# A nanobody against a DUF448 domain protein

The surface covered by the starting nanobody consisted of a short strand, an exposed loop mixing hydrophobic and charged side chains, and a helix rich in glutamate. It belonged to a DUF448 domain-containing protein from the Terrabacteria group.

Target sequence: MADRHLRARDGGRGWLVSTPESPGGGPAATRLPLRTCVGCRRRRPRPDLVRLVAGVAGAVILDIPARAPGRGAYLCRDSGVACLRAAQRRRSLSRSLRVRENDIDPETLGPQLRELAEEDSPSPP

Starting nanobody (VHH): EVQLQASGGGLVQPGGSLRLSCAASGISSSPGFFSWYRQAPGKQREVVATITRRGKPFYQDSVEGRFTISRDMAKNTVYLQMNSLKPEDTAVYFCNAFDFRKPNEEYWGQGTQVTVSS

Structure prediction before any mutation:
């Protein structure tokens, strides 16, 4: 009897079934799934990170809802530009995604990560 | 109950245009982000475009310059204008809404078929 109860019933298989790689039951701050930023190597709740994937044309792109299937890697949303630079120095992003370093274009991704970091600021008080 | 209704798909010749719409109903405030995803037969689902609450668009590399995402805050509706369509754009298109500040409030629409064929 496989453990399919968390992924919807027998007829509900698909991408919508989350892949909860992180264990539950930690302290309240760690109840959300944790992922590691491939730049700075901190473990953070998934909402604090942005997912990157290989796009159809081969370039690495942002998967902002984080719902695309397949291999993904994460950077901190609040420091995405700095974490992208760190990931490129370590080659950790290309390694995680199994792409060439040239598939990662910081001239395209940097401004997008900066704008996303600014969007993280909720409306001013 | 929140619902996303995607519409505007259809059959079009290469080089043609379509405009997809996704209306959000049953919500009291606009979602922070809308995205369009697509899934072609036998392929993995992929992000096509995302638009933020502030109206800033993000595109997949293969559609940039051809597709335009926009939103109408008063109608809680997101649009995808698709120009210069190619056979490789053939897919079921899905809209998605979410907000990082409310991570449990994510919604998906039903797919709408786009077919580009001569």
């Amino acid at each position: 009897m496989a453990d399919r109860h968390l992924r919807a019933r027998d007829g509900g298989r698909g991408w919508l079934v989350s892949t909860p790689e992180s264990p539950g039951g930690g302290p309240a701050a760690t109840r959300l799934p944790l992922r590691t930023c491939v730049g700075c190597r901190r473990r953070r709740p998934r909402p604090d990170l942005v997912r990157l994937v290989a796009g159809v044309a081969g370039a690495v792109i942002l998967d902002i809802p984080a719902r695309a299937p397949g291999r993904g890697a994460y950077l901190c949303r609040d420091s995405g530009v700095a974490c992208l630079r760190a990931a490129q120095r370590r080659r950790s992003l290309s390694r995680s995604l199994r792409v060439r370093e040239n598939d990662i274009d910081p001239e395209t991704l940097g401004p997008q990560l900066r704008e996303l970091a600014e969007e993280d600021s909720p409306s001013p008080p | 109950e929140v619902q996303l209704q995607a519409s505007g798909g259809g059959l079009v010749q290469p080089g043609g245009s379509l405009r997809l719409s996704c209306a959000a109903s049953g919500i009291s405030s606009s979602p922070g982000f809308f995205s369009w995803y697509r899934q072609a037969p036998g392929k993995q689902r992929e992000v096509v475009a995302t638009i933020t609450r502030r109206g800033k668009p993000f595109y997949q590399d293969s559609v940039e310059g051809r597709f335009t995402i926009s939103r109408d805050m008063a109608k809680n509706t997101v649009y995808l204008q698709m120009n210069s369509l190619k056979p490789e754009d053939t897919a079921v298109y899905f809209c998605n809404a979410f907000d990082f500040r409310k991570p449990n409030e994510e919604y998906w629409g039903q797919g709408t078929q786009v077919t580009v064929s001569s």

All structures and binding effects here were computed, not measured. Numbering runs sequentially along each chain and follows no antibody scheme. Each mutant was made from, and compared with, the incumbent, the best design up to that point.

## The aromatic face and its rim

The first mutant combined binder substitutions Phe58 to Tyr, Glu105 to Ser and Glu106 to Asn. Phe58, in CDR2, had rested against target Leu62, Ile64, Gln112 and Glu115. In CDR3, Glu105 had no regular partner, while Glu106 formed a salt bridge with target Arg67. Predicted recognition of the target was far poorer. No reliable binding geometry emerged, so a crowded hydroxyl and a lost charge pair were only possible explanations.

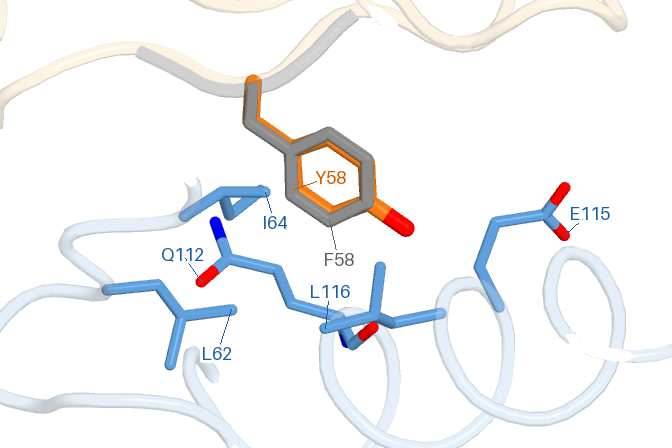
Binder Phe58 (gray) to Tyr (orange), with target Leu62, Ile64, Gln112, Glu115 and Leu116 in blue. Throughout, dashed lines are the polar contacts of just the one model drawn; some don't hold up in repeat predictions, and the text doesn't count them.

Ser35 to Met, Arg53 to Tyr and Phe100 to Leu altered all three CDRs. Ser35 had touched target Pro65, the Arg53 backbone had hydrogen-bonded to target Glu119, and Phe100 had lain against target Ile64 and Arg77. With these introduced, modelled binding declined sharply. The binder could not be placed with confidence, perhaps because of extra bulk at position 35 or less positive charge beside the acidic helix.

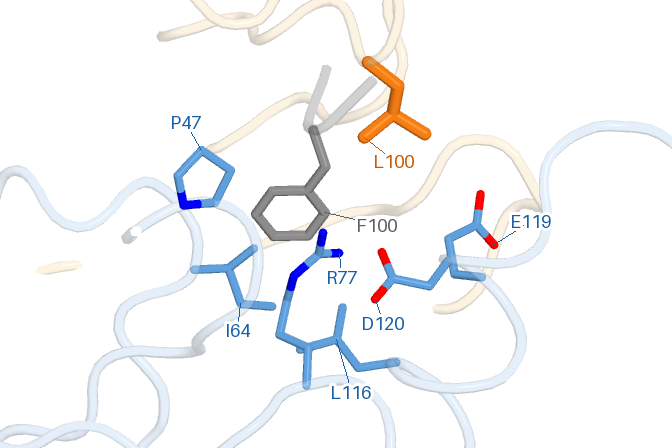
Binder Phe100 to Leu, with target Pro47, Ile64 and Arg77.

Phe58 to Tyr was next joined by Phe100 to Ser and Glu106 to Ser, changing two rings beside target Ile64 and the partner of target Arg67. The prediction was severely impaired binding. The complex was uncertain, and the small serines may have left too little contact surface.

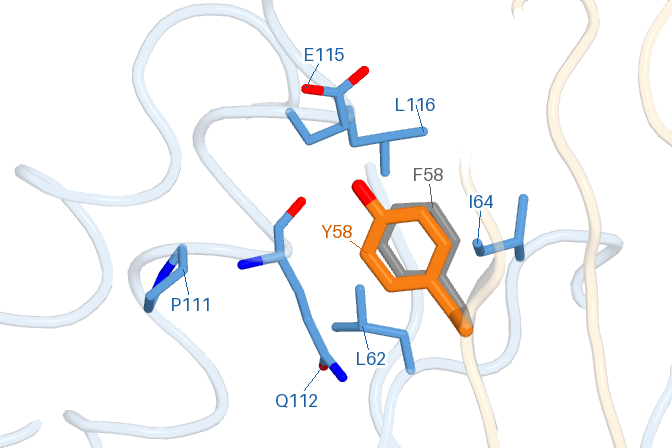
Binder Phe58 to Tyr, with target Leu62, Ile64, Gln112 and Glu115.

Pro31 to Asp changed a single CDR1 residue that had no lasting target contact. The mutant was probably a much worse binder, according to the prediction. No dependable pose was found, and the contacts did not explain why.

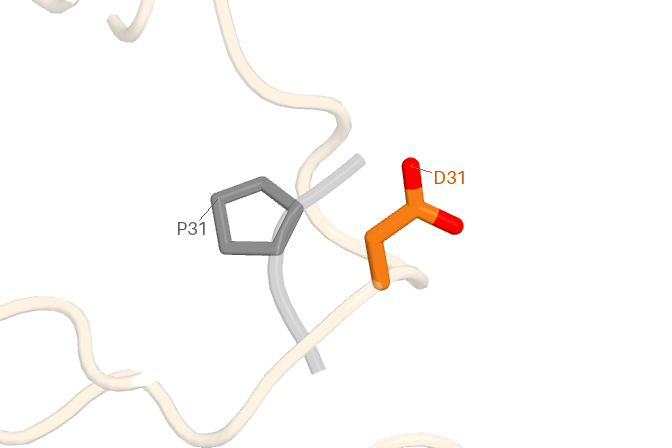
Binder Pro31 to Asp, with no target residue close enough to draw.

Phe33 to Leu was paired with Glu106 to Asn. In CDR1, Phe33 had met target Ile64, Leu116 and Glu119, while Glu106 had paired with target Arg67. With both in place, the binder was expected to bind far worse. Its placement was unresolved, possibly because contacts were weakened on both sides of the target loop.

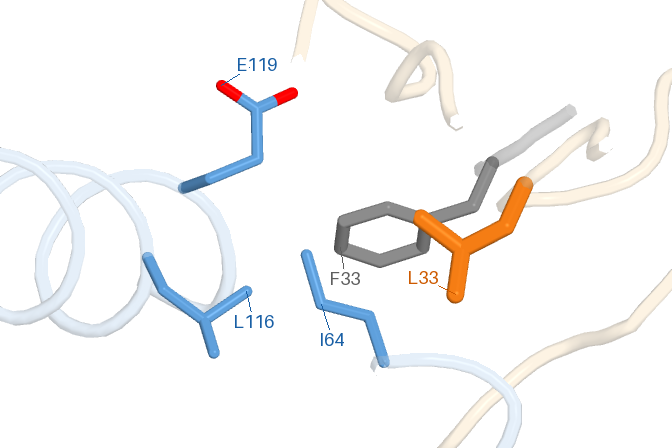
Binder Phe33 to Leu, with target Ile64, Leu116 and Glu119.

Phe33 to Leu, Phe58 to Glu and Phe100 to Pro replaced three binder rings that had surrounded target Ile64. Computed recognition was poorer. The binder adopted a different pose, in which Leu33 met target Pro111, Gln112 and Glu115, Glu58 formed a salt bridge with target Arg114, and Pro100 touched target Leu116 and Glu119. All three positions had moved to the helix, suggesting that the rings together helped hold the loop.

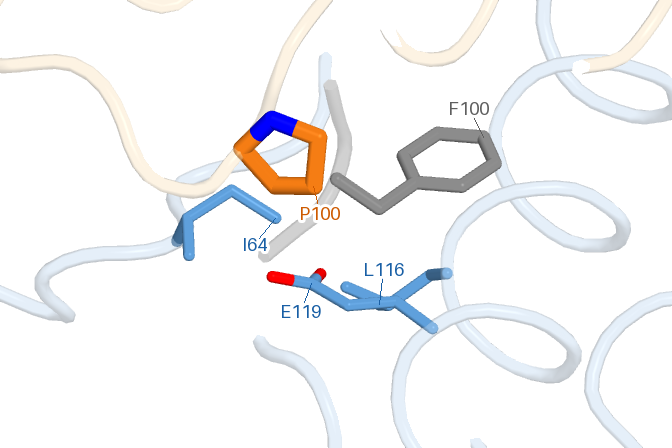
Binder Phe100 to Pro, with target Ile64, Leu116 and Glu119.

Ser35 to Arg, alone, altered the binder residue beside target Pro65. Predicted binding fell steeply. No convincing complex formed, and a likely reason was that a long, charged side chain could not fit so close to the loop.

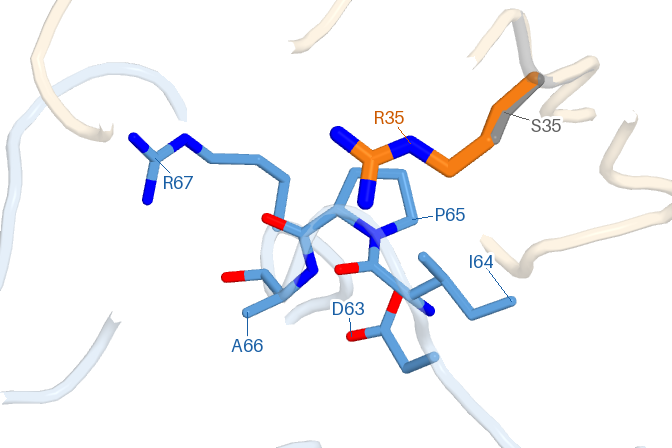
Binder Ser35 to Arg, with target residues Asp63 through Arg67.

Thr50 to Met, Arg54 to Asn and Glu106 to Asp came together. Thr50 had touched target Ile64, Arg54 had paired with target Glu118 and touched Glu119, and Glu106 had paired with target Arg67. The calculation gave greatly impaired binding. Without a trustworthy pose, crowding by methionine, loss of a positive charge and the shorter reach of aspartate all remained candidates.

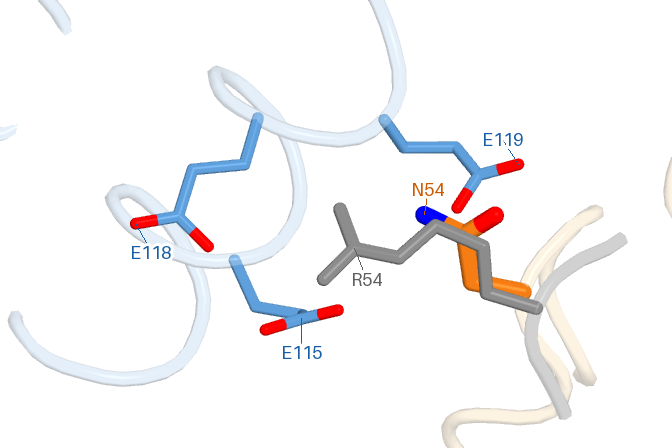
Binder Arg54 to Asn, with target Glu115, Glu118 and Glu119.

## Between the target loop and the acidic helix

Phe33 to Tyr and Phe100 to Tyr added hydroxyls to two binder rings that had flanked target Ile64, the first also reaching the helix and the second target Arg77. This was predicted to be a better binder, and it became the incumbent.

In a shifted pose, both rings stayed against Ile64. Tyr33 hydrogen-bonded to target Asp120, while Tyr100 hydrogen-bonded to the Ile64 backbone and reached target Pro47. Binder Lys43 and Glu46 gained interactions with target Val56, and the backbone of binder Tyr59 bonded to target Gln112, although binder Phe58 lost target Leu62. The pair probably helped by adding polar bonds while keeping aromatic packing, but neither substitution was tested alone.

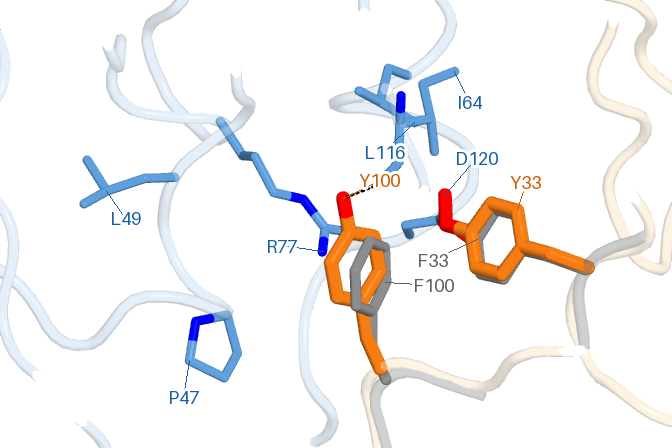
Binder Phe33 to Tyr and Phe100 to Tyr, with target Pro47, Ile64, Arg77 and Asp120.

On that design, Thr50 to Val, Lys56 to Arg and Phe98 to Leu changed residues that had touched target Ile64, Glu115 and Pro65, respectively. The mutant was expected to bind much worse. It had no well-defined pose, which suggested that at least one of these sites was sensitive even to a conservative change.

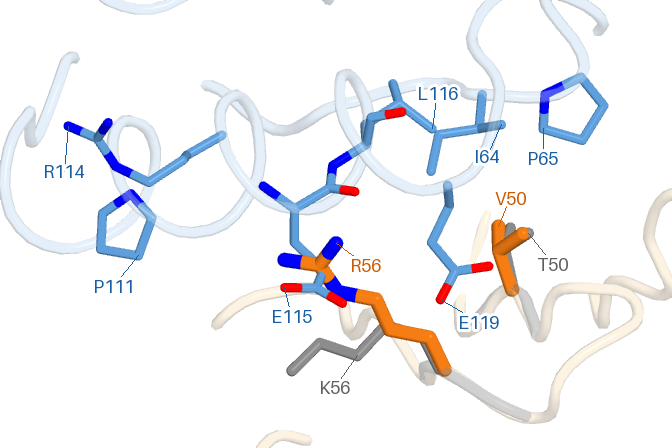
Binder Lys56 to Arg and Thr50 to Val, with target Ile64, Pro65, Glu115 and Glu119.

Tyr100 to Pro and Glu106 to Asn replaced the binder's ring against target Pro47, Ile64 and Arg77 and its acid opposite target Arg67. Modelled recognition was far poorer. The complex was unresolved. Proline could not supply the tyrosine's hydroxyl and may also have distorted CDR3.

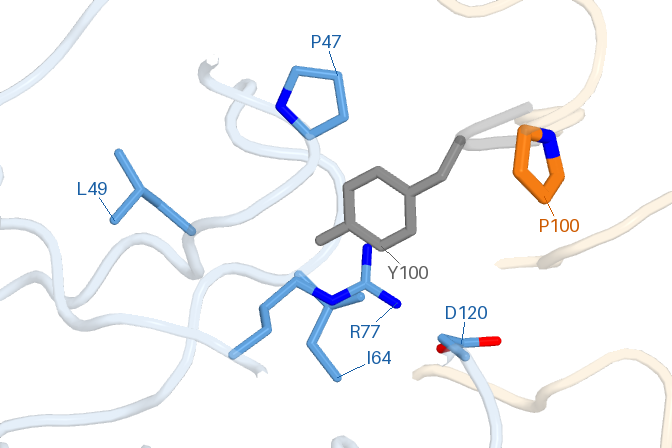
Binder Tyr100 to Pro, with target Pro47, Ile64 and Arg77.

Phe58 to Tyr was then combined with Tyr100 to Arg. Phe58 had lain against target Ile64, Gln112, Glu115 and Leu116, and Tyr100 against target Pro47, Ile64 and Arg77. Computed binding dropped sharply, with no reliable pose. Arginine may have been repelled by Arg77, although Tyr58 had now appeared in three unfavorable combinations.

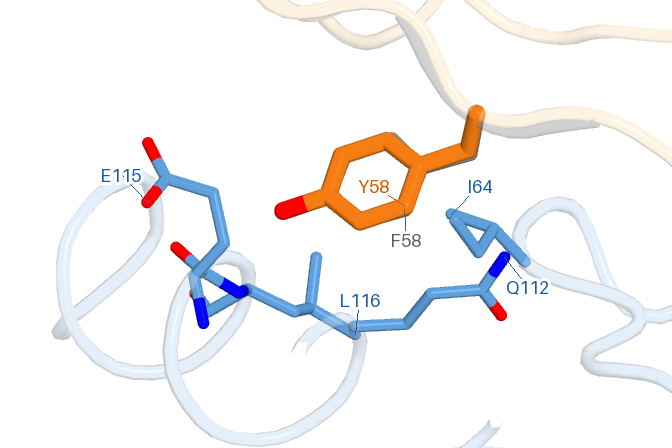
Binder Phe58 to Tyr, with target Ile64, Gln112, Glu115 and Leu116.

## The CDR loops and the edges of the site

Pro31 to Asp was tried alone on this incumbent, where the binder's proline still had no consistent partner. The prediction marked it as a much worse binder. Its placement was again uncertain, and an indirect effect on CDR1 shape was only a guess.

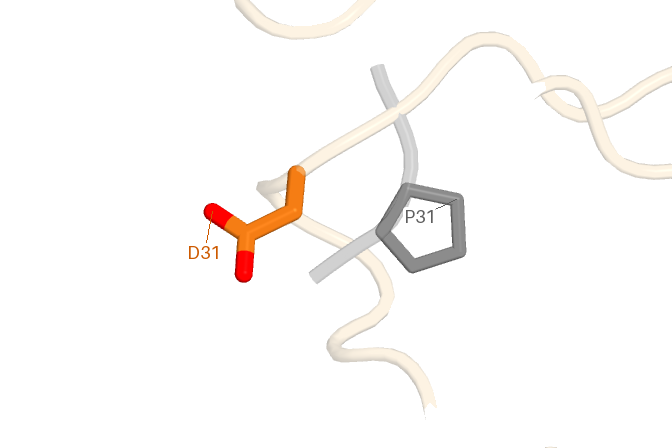
Binder Pro31 to Asp, with no target residue within drawing range.

Thr52 to Lys and Pro103 to Lys added positive charge to the binder. Thr52 had hydrogen-bonded to target Glu119, and Pro103 had touched target Leu32. With both lysines present, far weaker binding was expected. No clear pose emerged. Despite the acidic helix nearby, lysine may have been too long for position 52, or CDR3 may have needed the stiffness of proline.

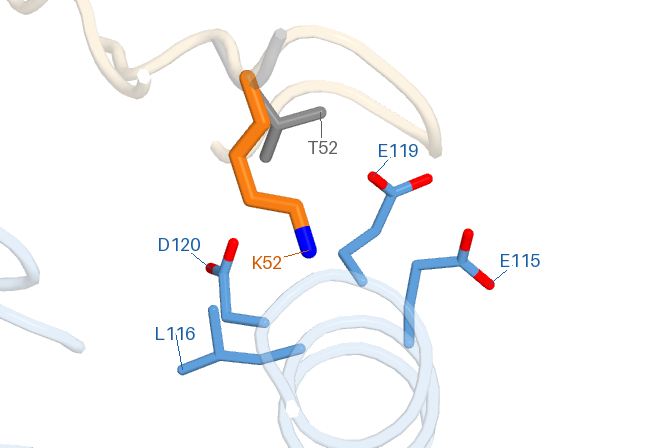
Binder Thr52 to Lys, with target Glu115, Leu116, Glu119 and Asp120.

Phe58 to Arg, Tyr100 to Gly and Asn104 to Ala changed two binder rings beside target Ile64 and a residue that had only grazed target Ser18, Thr19 and Ser22. Predicted recognition was much poorer. The binder found no dependable position, plausibly because so much nonpolar surface had been removed.

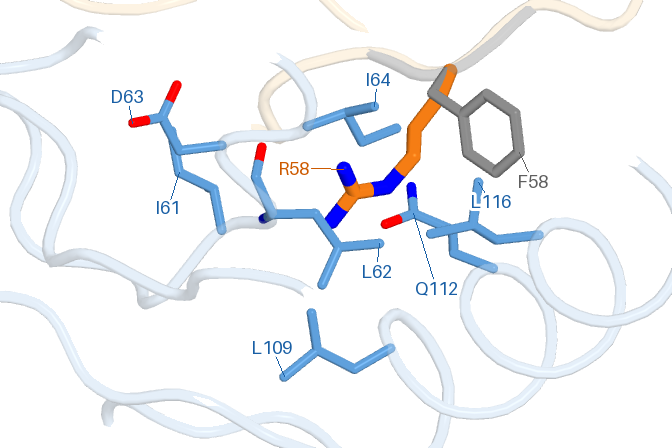
Binder Phe58 to Arg, with target Leu62, Ile64, Gln112 and Leu116.

Tyr107 to Pro changed a residue at the end of CDR3 that had made no persistent target contact. Modelled binding improved, and the mutant became the incumbent. The pose shifted, and the backbones of binder Pro107 and Glu106 both hydrogen-bonded to target Arg67. Glu106 gave up its salt bridge and packing there, and binder Tyr100 lost its bond to the target Ile64 backbone. Proline restricts backbone rotation, so it may have held these carbonyls toward the arginine.

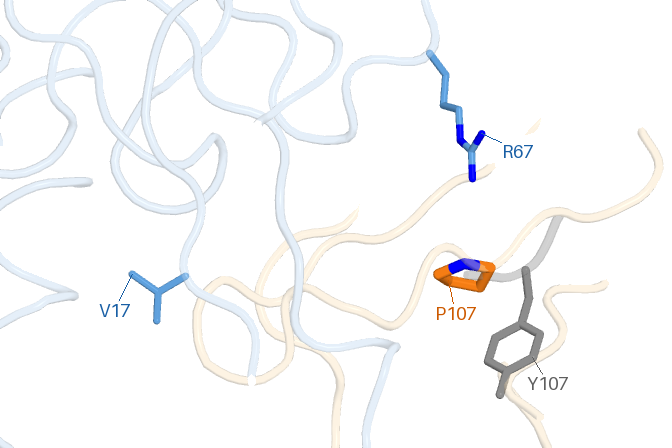
Binder Tyr107 to Pro, with target Val17 and Arg67.

Gly32 to Leu added a side chain at a CDR1 position with no regular target partner. The calculation indicated impaired binding. Leucine found no partner either, so the contacts offered no explanation.

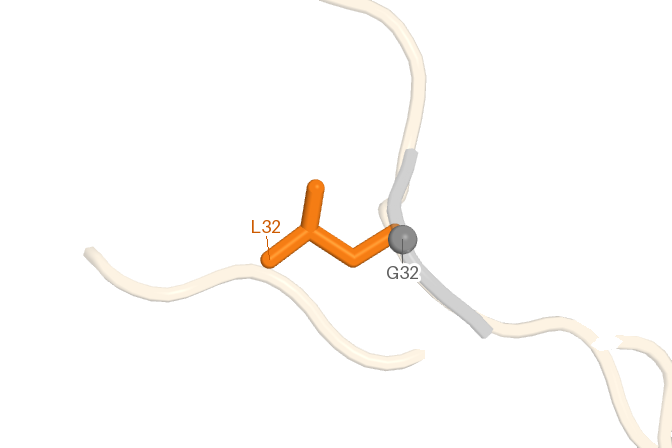
Binder Gly32 to Leu, with no target residue near enough to show.

Pro31 to Asp and Gly32 to Leu were then combined with Tyr100 to Ile. Neither CDR1 residue had steadily engaged the target, whereas Tyr100 had rested against target Pro47, Ile64 and Arg77. The prediction was improved binding, and all three substitutions were kept.

Asp31 and Leu32 still made no lasting contact, and Ile100 only brushed target Pro47 and Arg77. Binder Arg45 lost target Pro69, and binder Arg54 lost a backbone hydrogen bond to target Glu119. These contacts did not account for the gain. Each CDR1 substitution had been unfavorable alone, so their effects probably depended on each other or on the surrounding sequence.

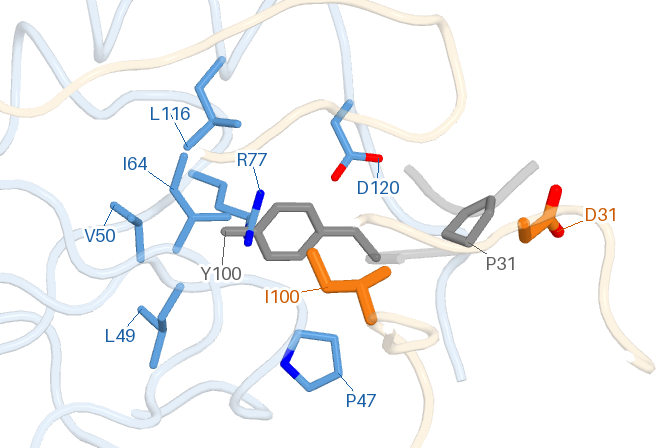
Binder Tyr100 to Ile and Pro31 to Asp, with target Pro47, Ile64, Arg77 and Asp120.

## The whole interface

That mutant was the best design overall, with predicted binding far better than at the start. It carried Pro31 to Asp, Gly32 to Leu, Phe33 to Tyr, Phe100 to Ile and Tyr107 to Pro.

Final sequence: EVQLQASGGGLVQPGGSLRLSCAASGISSSDLYFSWYRQAPGKQREVVATITRRGKPFYQDSVEGRFTISRDMAKNTVYLQMNSLKPEDTAVYFCNAFDIRKPNEEPWGQGTQVTVSS

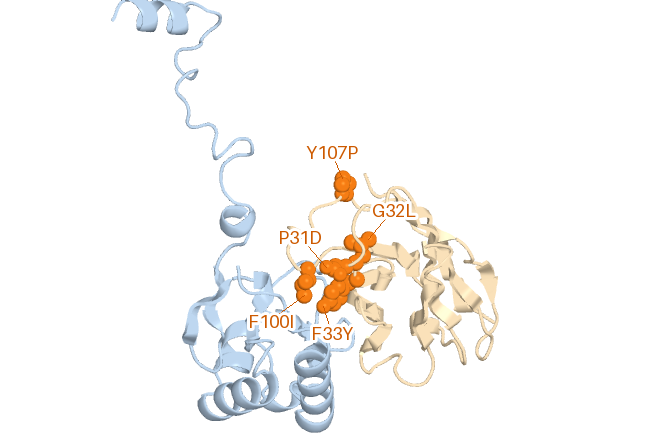
The final complex, with the target pale blue, the binder pale orange and side chains that differ from the start as orange spheres.

The predictions favored an aromatic surround for target Ile64 and Pro65, supplied by binder Tyr33, Tyr37, Phe58 and Phe98, with the two tyrosines also hydrogen-bonding to target Asp120 and Asp63, respectively. Small side chains at binder Ser35 and Thr50 appeared to leave room for that loop. Along the acidic helix, the favored design had a short hydrogen-bonding residue, Thr52, at target Glu119, and positive residues, Arg53 and Lys56, at target Asp120 and Glu115. Target Arg67 was met by binder Asn104, Trp108 and the CDR3 backbone, with proline preferred at position 107.

The predictions disfavored arginine at binder position 35, removal of several rings at once, and Asp31 or Leu32 introduced singly. Every mutant altering binder Thr50, Thr52, Phe58 or Glu106 also fared worse, though always alongside other substitutions. Position 100 accepted tyrosine or isoleucine in favorable combinations, so it did not strictly need a ring and was best judged together with CDR1.